# Mutating a minibinder against an RHS repeat protein

The target is an RHS repeat protein from Leptolyngbya sp. SIO1E4, possibly just one domain of it.

Target sequence: MFTRTEYTRDGRIKARIDERGNPTEYRYDAVGHLTEMIYADDTPNNLSDKPRMTVTYDAAGRRMAETDALGYTTRYLYEELGRVTETHFL

Starting binder sequence: MNEEKLKELRELLNEFRGLLGDRFTEDLFRELYMILKEMNEHSDKYPDEKLLKMRITASFISAFQNHNVEVTEKLMDVIEDVVEKAVKVIKQ

Here is the predicted structure of the unmutated complex.
């Protein structure tokens, strides 16, 4: 359960804070697309161990790949009108 | 044996229709469903439910952005609720 939301200066969700005070953090690129999600865990004082999800985008600004905290990646393929046609789990 | 799970996952996505109305297009529904279907197929790779929730949440946020739907606090509340329920279905 989340009890508090923090915002970036331009109004996007920066963090969602749970009942224990642990944040889930959200990072964005310059155009406002999500690039990282960083999950708070119960392992204090070890920032390098926080699970994170990363998202990359193609030159058209469409989601190209998402890589999770375990290193698994999903690649997205698009048809001419911009709809997702396939996902490839790696 | 997965058809009941897949049906249940599709039904969970209907929670977005109440909030988004016409903005919850068939293309958006299909993209969210593709995410859930893929995670259901690879659920054995995620023994920690928190990591699976994180994976789906990030994918849902990026999908909404790809369809020009702003992720407000209200939408995030629904995303988190749907993802919580979806992970329970996937892991049963």
């Amino acid at each position: 359960m989340f009890t508090r939301t923090e915002y970036t200066r331009d109004g996007r969700i920066k963090a969602r804070i749970d009942e224990r005070g642990n944040p889930t953090e959200y990072r964005y690129d310059a155009v406002g697309h999500l690039t990282e999600m960083i999950y708070a865990d119960d392992t204090p004082n070890n920032l390098s161990d926080k699970p994170r999800m990363t998202v990359t985008y193609d030159a058209a600004g469409r989601r190209m790949a998402e890589t999770d905290a375990l290193g698994y990646t999903t690649r997205y393929l698009y048809e001419e009108l911009g709809r997702v046609t396939e996902t490839h789990f790696l | 044996m997965n058809e009941e799970k897949l049906k249940e996952l599709r039904e969970l996505l209907n929670e977005f229709r109440g909030l988004l109305g016409d903005r919850f297009t068939e293309d958006l529904f299909r993209e969210l469903y593709m995410i859930l279907k893929e995670m259901n197929e690879h659920s054995d790779k995620y023994p920690d439910e928190k990591l699976l929730k994180m994976r789906i949440t990030a994918s849902f946020i990026s999908a909404f952005q790809n369809h020009n739907v702003e992720v407000t606090e209200k939408l995030m509340d629904v995303i988190e609720d749907v993802v919580e329920k979806a992970v329970k279905v996937i892991k049963q």

All structures and binding effects here were computed, not measured.

## Step 1: S59T, A63L, M76K

The complex between the target and the S59T/A63L/M76K variant was predicted to be far weaker than the starting one. Binder S59 had hydrogen-bonded to target E66 and R63, A63 had grazed R63, and M76 had rested on target I13, R16 and Y26. No reliable pose emerged for the variant. A lysine beside R16 could be repelled, but the contacts could not identify the cause.

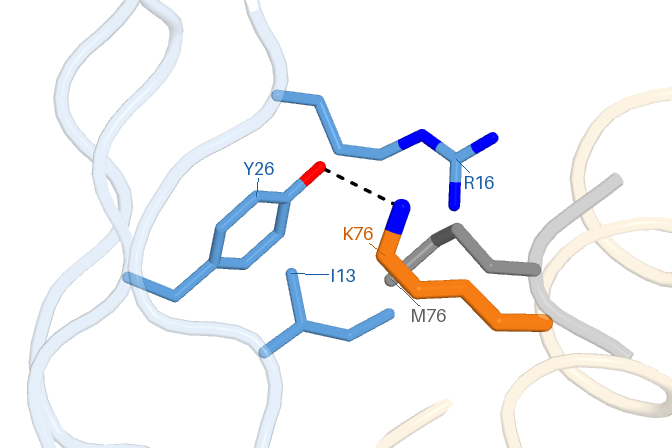
M76K beside target I13, R16 and Y26, with the old side chain in gray, the new one in orange and target residues in blue. Throughout, dashed lines are the polar contacts of just the one model drawn; the text follows the consensus of the predictions, so the two can differ.

## Step 2: R55K, S62T

The R55K/S62T variant's predicted affinity rose above that of the starting design, making it the running best. Binder K55 exchanged the arginine's salt bridge to target E66 for one to D68, kept the hydrogen bond to T74 and added one to the Y72 backbone. Binder T62 kept serine's hydrogen bonds to target R63 and E66 while gaining packing against L34, V55 and E66. Threonine offers a hydroxyl plus a methyl, which plausibly suits this partly polar, partly greasy site.

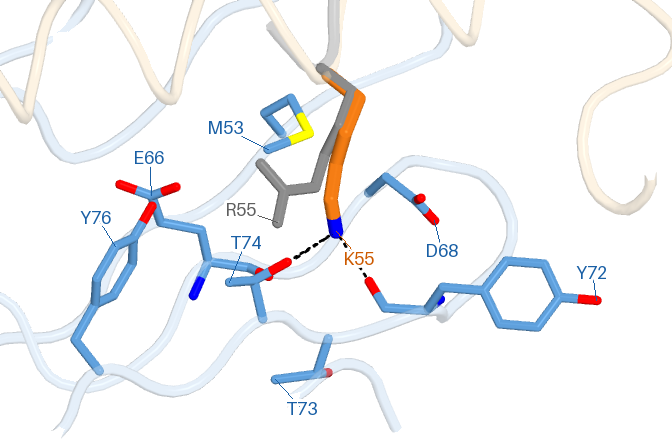
R55K among target M53, E66, D68, Y72 and T74.

## Step 3: H42G, Q65M, E80T

When the binder took on H42G, Q65M and E80T, the predicted result was a large loss of binding. Glycine gave up the histidine's packing on target F89. M65 lay against target Y28 and L34 but could not replace glutamine's hydrogen bonds to Y57 and the L34 backbone, and T80 lost the salt bridge to target R16. Any of these could have mattered.

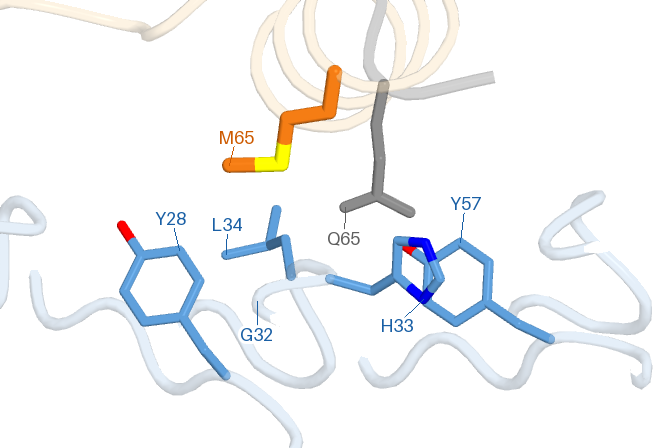
Q65M near target Y28, H33, L34 and Y57.

## Step 4: K45R, K55F, E73L

The K45R/K55F/E73L variant was modelled to engage the target far less strongly than the running best did. R45 stayed on target Y72 but left F89. F55 retained only the packing on target M53, and L73 lost glutamate's hydrogen bonds to target T5 and Y7 and its salt bridge to R16. Putting hydrophobic groups where charged partners had been was the likely cost.

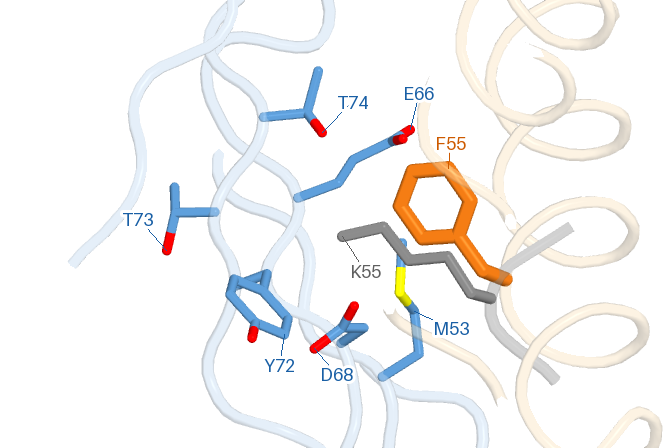
K55F facing target M53, E66, D68 and T74.

## Step 5: D27N, K50L, A58L

The complex with the D27N/K50L/A58L variant was predicted to hold together much less tightly than the running best. The binder shifted: N27 lay on target F89, whereas the aspartate had paired with R83. Binder positions 50 and 58, formerly on target Y39 and M53 respectively, lost steady contact. Leucine may have been too large for the alanine's space in helix 3.

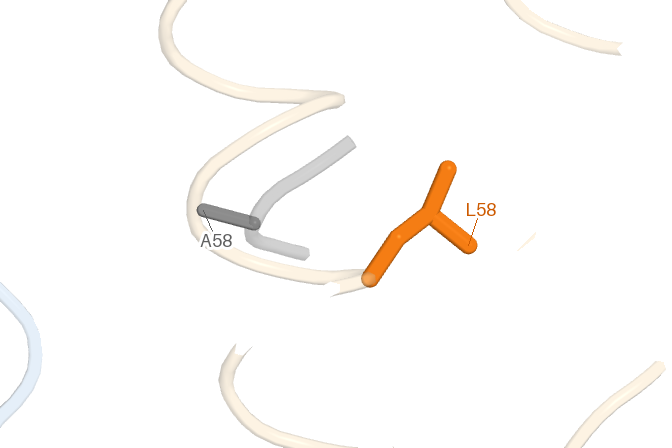
A58L with the old binder laid onto the new pose and no target residue near enough to draw.

## Step 6: M39I, I61A

The M39I/I61A variant's computed affinity sank below the running best. Binder M39 had packed against target F89, and I61 against Y26 and L34. Neither replacement kept a steady contact, probably because both were too short to reach these hydrophobic surfaces.

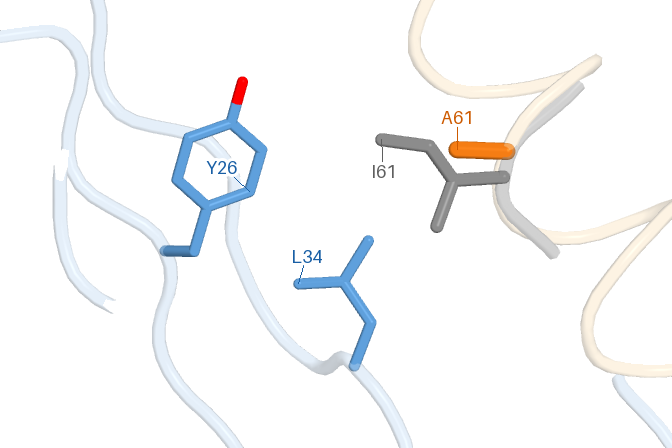
I61A opposite target Y26 and L34.

## Step 7: D22E, K55R, M76Q

With D22E, K55R and M76Q in the binder, the prediction was essentially no change in binding, and the running best stayed. Binder position 22 remained off the interface. R55 preserved the salt bridge to target D68 and the hydrogen bond to T74, while Q76 still packed on target I13 and R16 and hydrogen-bonded to Y26. That arginine could return hinted that S62T had mattered more in step 2.

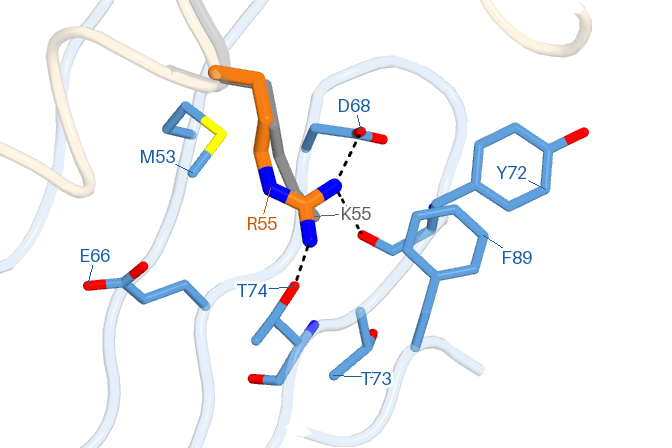
K55R among target M53, E66, D68 and T74.

## Step 8: L9N, E38L, D77N

The L9N/E38L/D77N variant was predicted to engage the target more strongly than the running best did, and took its place. Binder position 9 had no steady target contact before or after. L38 gave up hydrogen bonds to target T87 and the F89 backbone but still packed on F89. N77 replaced a salt bridge to target R16 with a hydrogen bond, and binder K55 switched from target D68 to E66.

Losing polar bonds does not obviously explain a gain. Leucine may have suited the aromatic surface by avoiding the cost of stripping water from a carboxylate, though it was not tested alone.

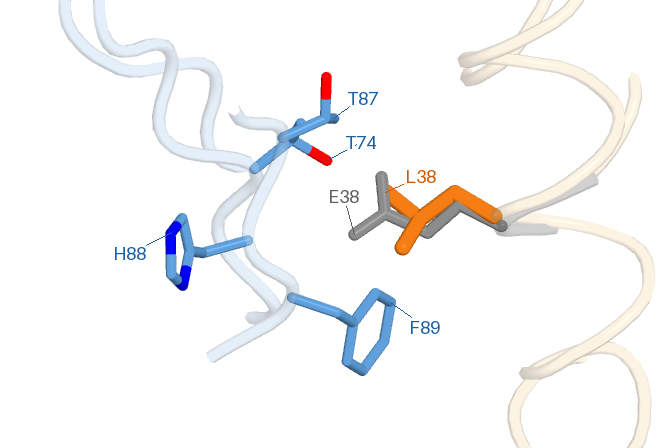
E38L beside target T74, T87 and F89.

## Step 9: L38S, M76E, N77W

The complex with the L38S/M76E/N77W variant was computed to be far looser than the running best. S38 hardly reached target F89, and W77 lost asparagine's hydrogen bond to target R16. E76 still packed on target I13 and R16 and hydrogen-bonded to Y26, but binder E73 lost its salt bridge to R16. Both the F89 and R16 patches were probably weakened.

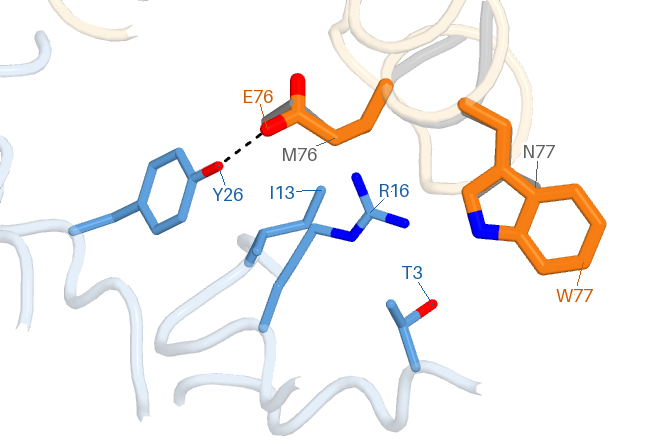
M76E and N77W near target I13, R16 and Y26.

## Step 10: L38T, E80D

The L38T/E80D variant's predicted affinity fell below the running best. T38 touched target T87 and F89, though with less hydrophobic surface to offer than leucine. D80 kept the salt bridge to target R16 but no longer packed on F2, and binder E73 again lost its pairing with R16. Side-chain length may have mattered here as well as charge.

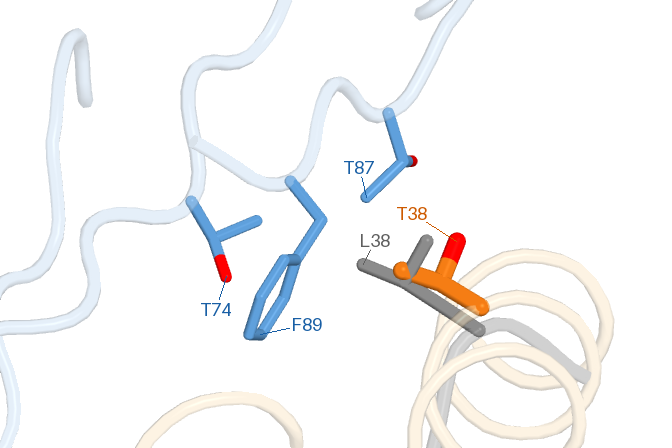
L38T next to target T74, T87 and F89.

## Step 11: M76E, N77E, E84R

Giving the binder M76E, N77E and E84R led to a predicted loss of binding. E76 kept methionine's packing and added a salt bridge to target R16 and a hydrogen bond to Y26. However, E77 lost the hydrogen bond to R16, and position 84 stayed off the interface. Crowding acids around one arginine may have been costly. Binder K50, L51 and M54 also lost some packing.

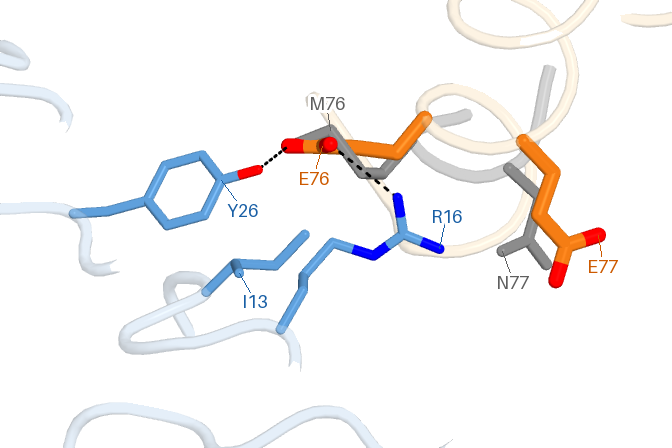
M76E and N77E around target I13, R16 and Y26.

## Step 12: L51I, K55R, K88E

The L51I/K55R/K88E variant was modelled to engage the target about as strongly as the running best did, and was not kept. I51 retained the packing on target P51 and L70 and added A69. R55 formed salt bridges to both target E66 and D68, while binder position 88 had no steady contact. Extra contacts did not translate into a predicted gain.

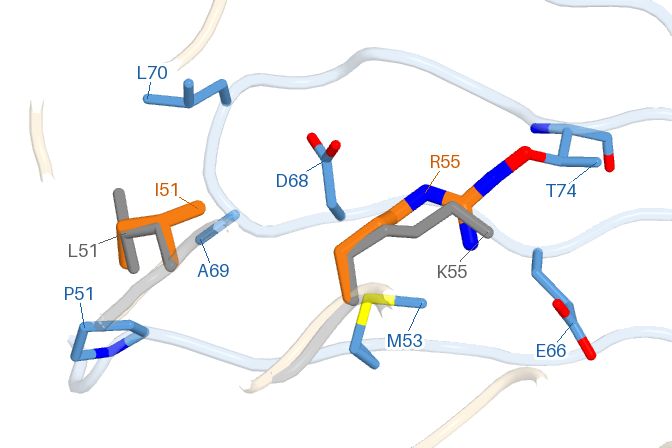
K55R and L51I with target P51, E66, D68, A69 and L70.

## Step 13: E26K, N66Q, N77D

The complex with the E26K/N66Q/N77D variant was predicted to be about as tight as the running best, which stayed. Binder position 26 remained clear of the target. Where N66 had only brushed the surface, Q66 packed on target R62 and Y78 and hydrogen-bonded to the R63 backbone. D77 restored the salt bridge to target R16, suggesting that either aspartate or asparagine could serve.

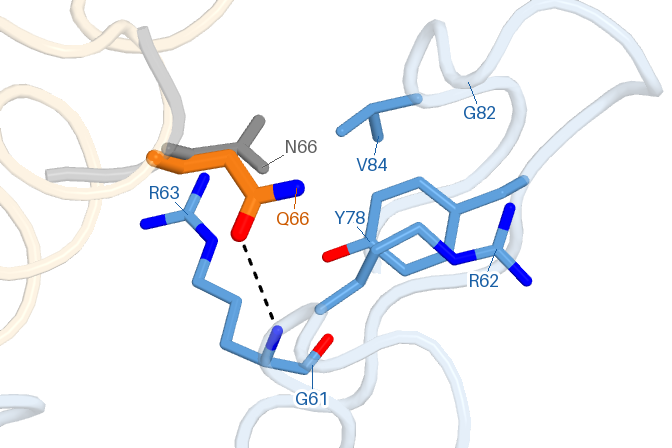
N66Q near target R62, R63 and Y78.

## Step 14: M54F, K55I, N66Q

The M54F/K55I/N66Q variant's modelled affinity dropped below the running best. F54 stayed on target M37, I38, Y39 and R52 but traded P51 and M53 for T24 and A69. I55 lay on target A69 and L70, losing lysine's bonds to E66 and T74. Q66 hydrogen-bonded to target Y78 and the R63 backbone. Since N66Q had been tolerated in step 13, the changes at 54 and 55 were the likelier causes.

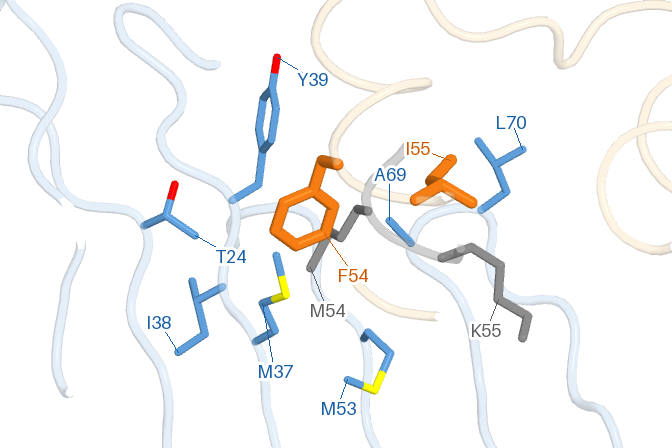
M54F and K55I against target M37, Y39, M53, A69 and L70.

## Step 15: M39L, I90M

Once the binder carried M39L and I90M, the computed result was no real change in binding, so neither was kept. L39 packed on target F89 as methionine had, and binder position 90 stayed off the interface. Leucine, which branches farther from the backbone, apparently reached where the isoleucine of step 6 had not.

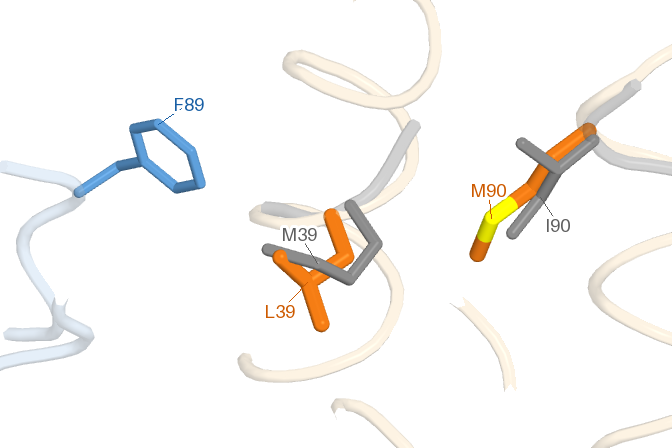
M39L and I90M, with target F89.

## Step 16: S59T, E73M, E80T

The S59T/E73M/E80T variant was predicted to engage the target less strongly than the running best did. T59 lost serine's hydrogen bonds to target E66 and Y76, making a backbone hydrogen bond to R63 instead. M73 merely packed on target T5, and T80 only hydrogen-bonded to R16. That left the target arginine without its salt bridges, a plausible reason for the drop.

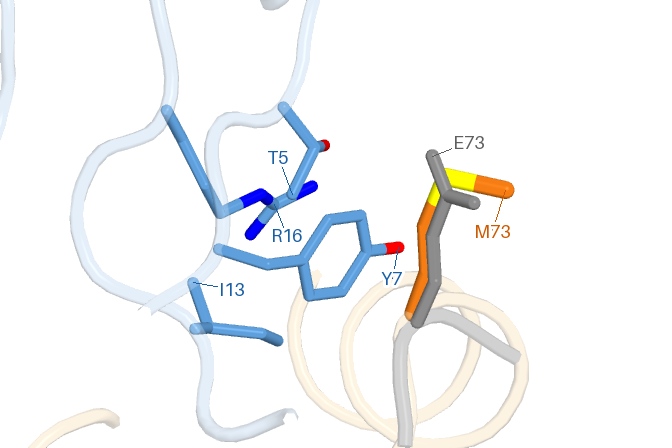
E73M facing target T5, Y7 and R16.

## Step 17: K50V, T62I

The complex with the K50V/T62I variant was computed to be less tight than the running best. V50 still packed on target Y39. I62 kept the packing on target L34, V55 and R63 but had no hydroxyl for hydrogen bonds to R63 and E66, and binder Q65 lost its bond to target Y57. The site appeared to need threonine's polar group as well as its methyl.

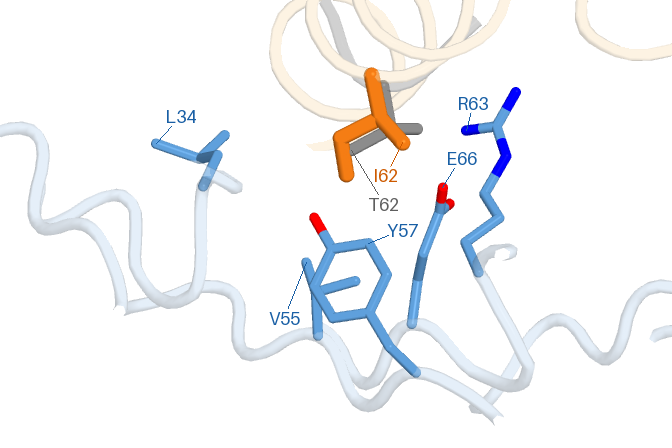
T62I among target L34, V55, R63 and E66.

## Step 18: L38K, A58S, E73W

The L38K/A58S/E73W variant's predicted affinity ended up below the running best. K38 lost contact with target F89, while S58 packed on target M53 as alanine had. W73 only skimmed target T5, Y7 and R16, where glutamate had been bonded. Its ring probably could not substitute for a carboxylate.

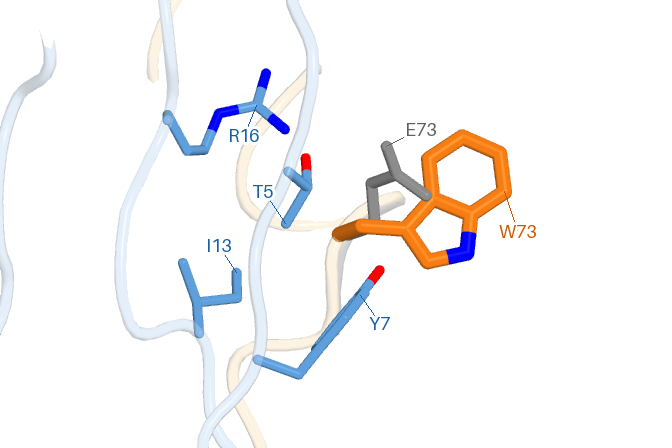
E73W near target T5, Y7, I13 and R16.

## Step 19: K50R, L51I

Putting K50R and L51I into the binder left predicted binding about the same, and the running best stayed. R50 lay on target Y39 as lysine had, and I51 again added target A69 to P51 and L70. Both positions seemed to accept conservative swaps.

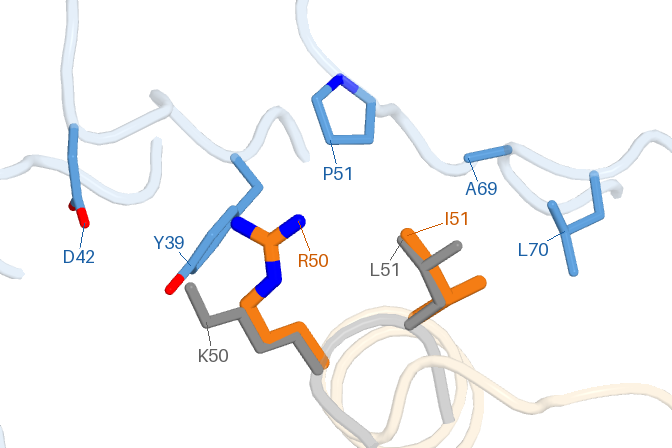
L51I and K50R beside target Y39, P51, A69 and L70.

## What the target wants from a binder

The overall best was the step 8 design, carrying L9N, E38L, R55K, S62T and D77N. It had a confidently modelled interface and was predicted to bind far better than the start.

Final binder sequence: MNEEKLKENRELLNEFRGLLGDRFTEDLFRELYMILKLMNEHSDKYPDEKLLKMKITASFITAFQNHNVEVTEKLMNVIEDVVEKAVKVIKQ

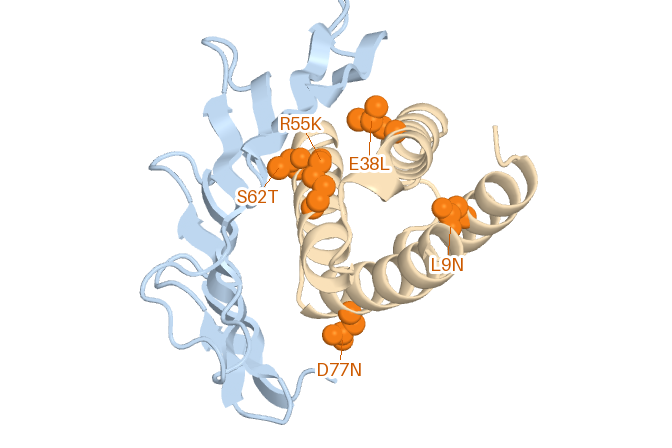
The final complex, with the target in pale blue, the binder in pale orange and side chains that differ from the start as orange spheres.

Because mutations always came in groups, each preference is an inference. Along binder helix 3, the predictions favor hydrophobic packing from M54, I61 and leucine or isoleucine at 51, with a small residue at 58. They favor lysine or arginine at 55 for target E66 and D68, serine at 59, threonine at 62 for target R63 and E66, and glutamine at 65 for target Y57 and the L34 backbone.

Around target F89, they favor leucine at binder position 38 and methionine or leucine at 39, alongside H42, K45 and Y46. Binder D27 and E31 supply salt bridges to target R83 and R63. Around target R16, they favor glutamate at binder positions 73 and 80, methionine or glutamine at 76, and asparagine or aspartate at 77.

The predictions argue against hydrophobic replacements at binder positions 55, 62, 65 and 73, a charge at 76, bulk at 58 or 77, and shortening the side chains that reach target F89, Y26 and L34.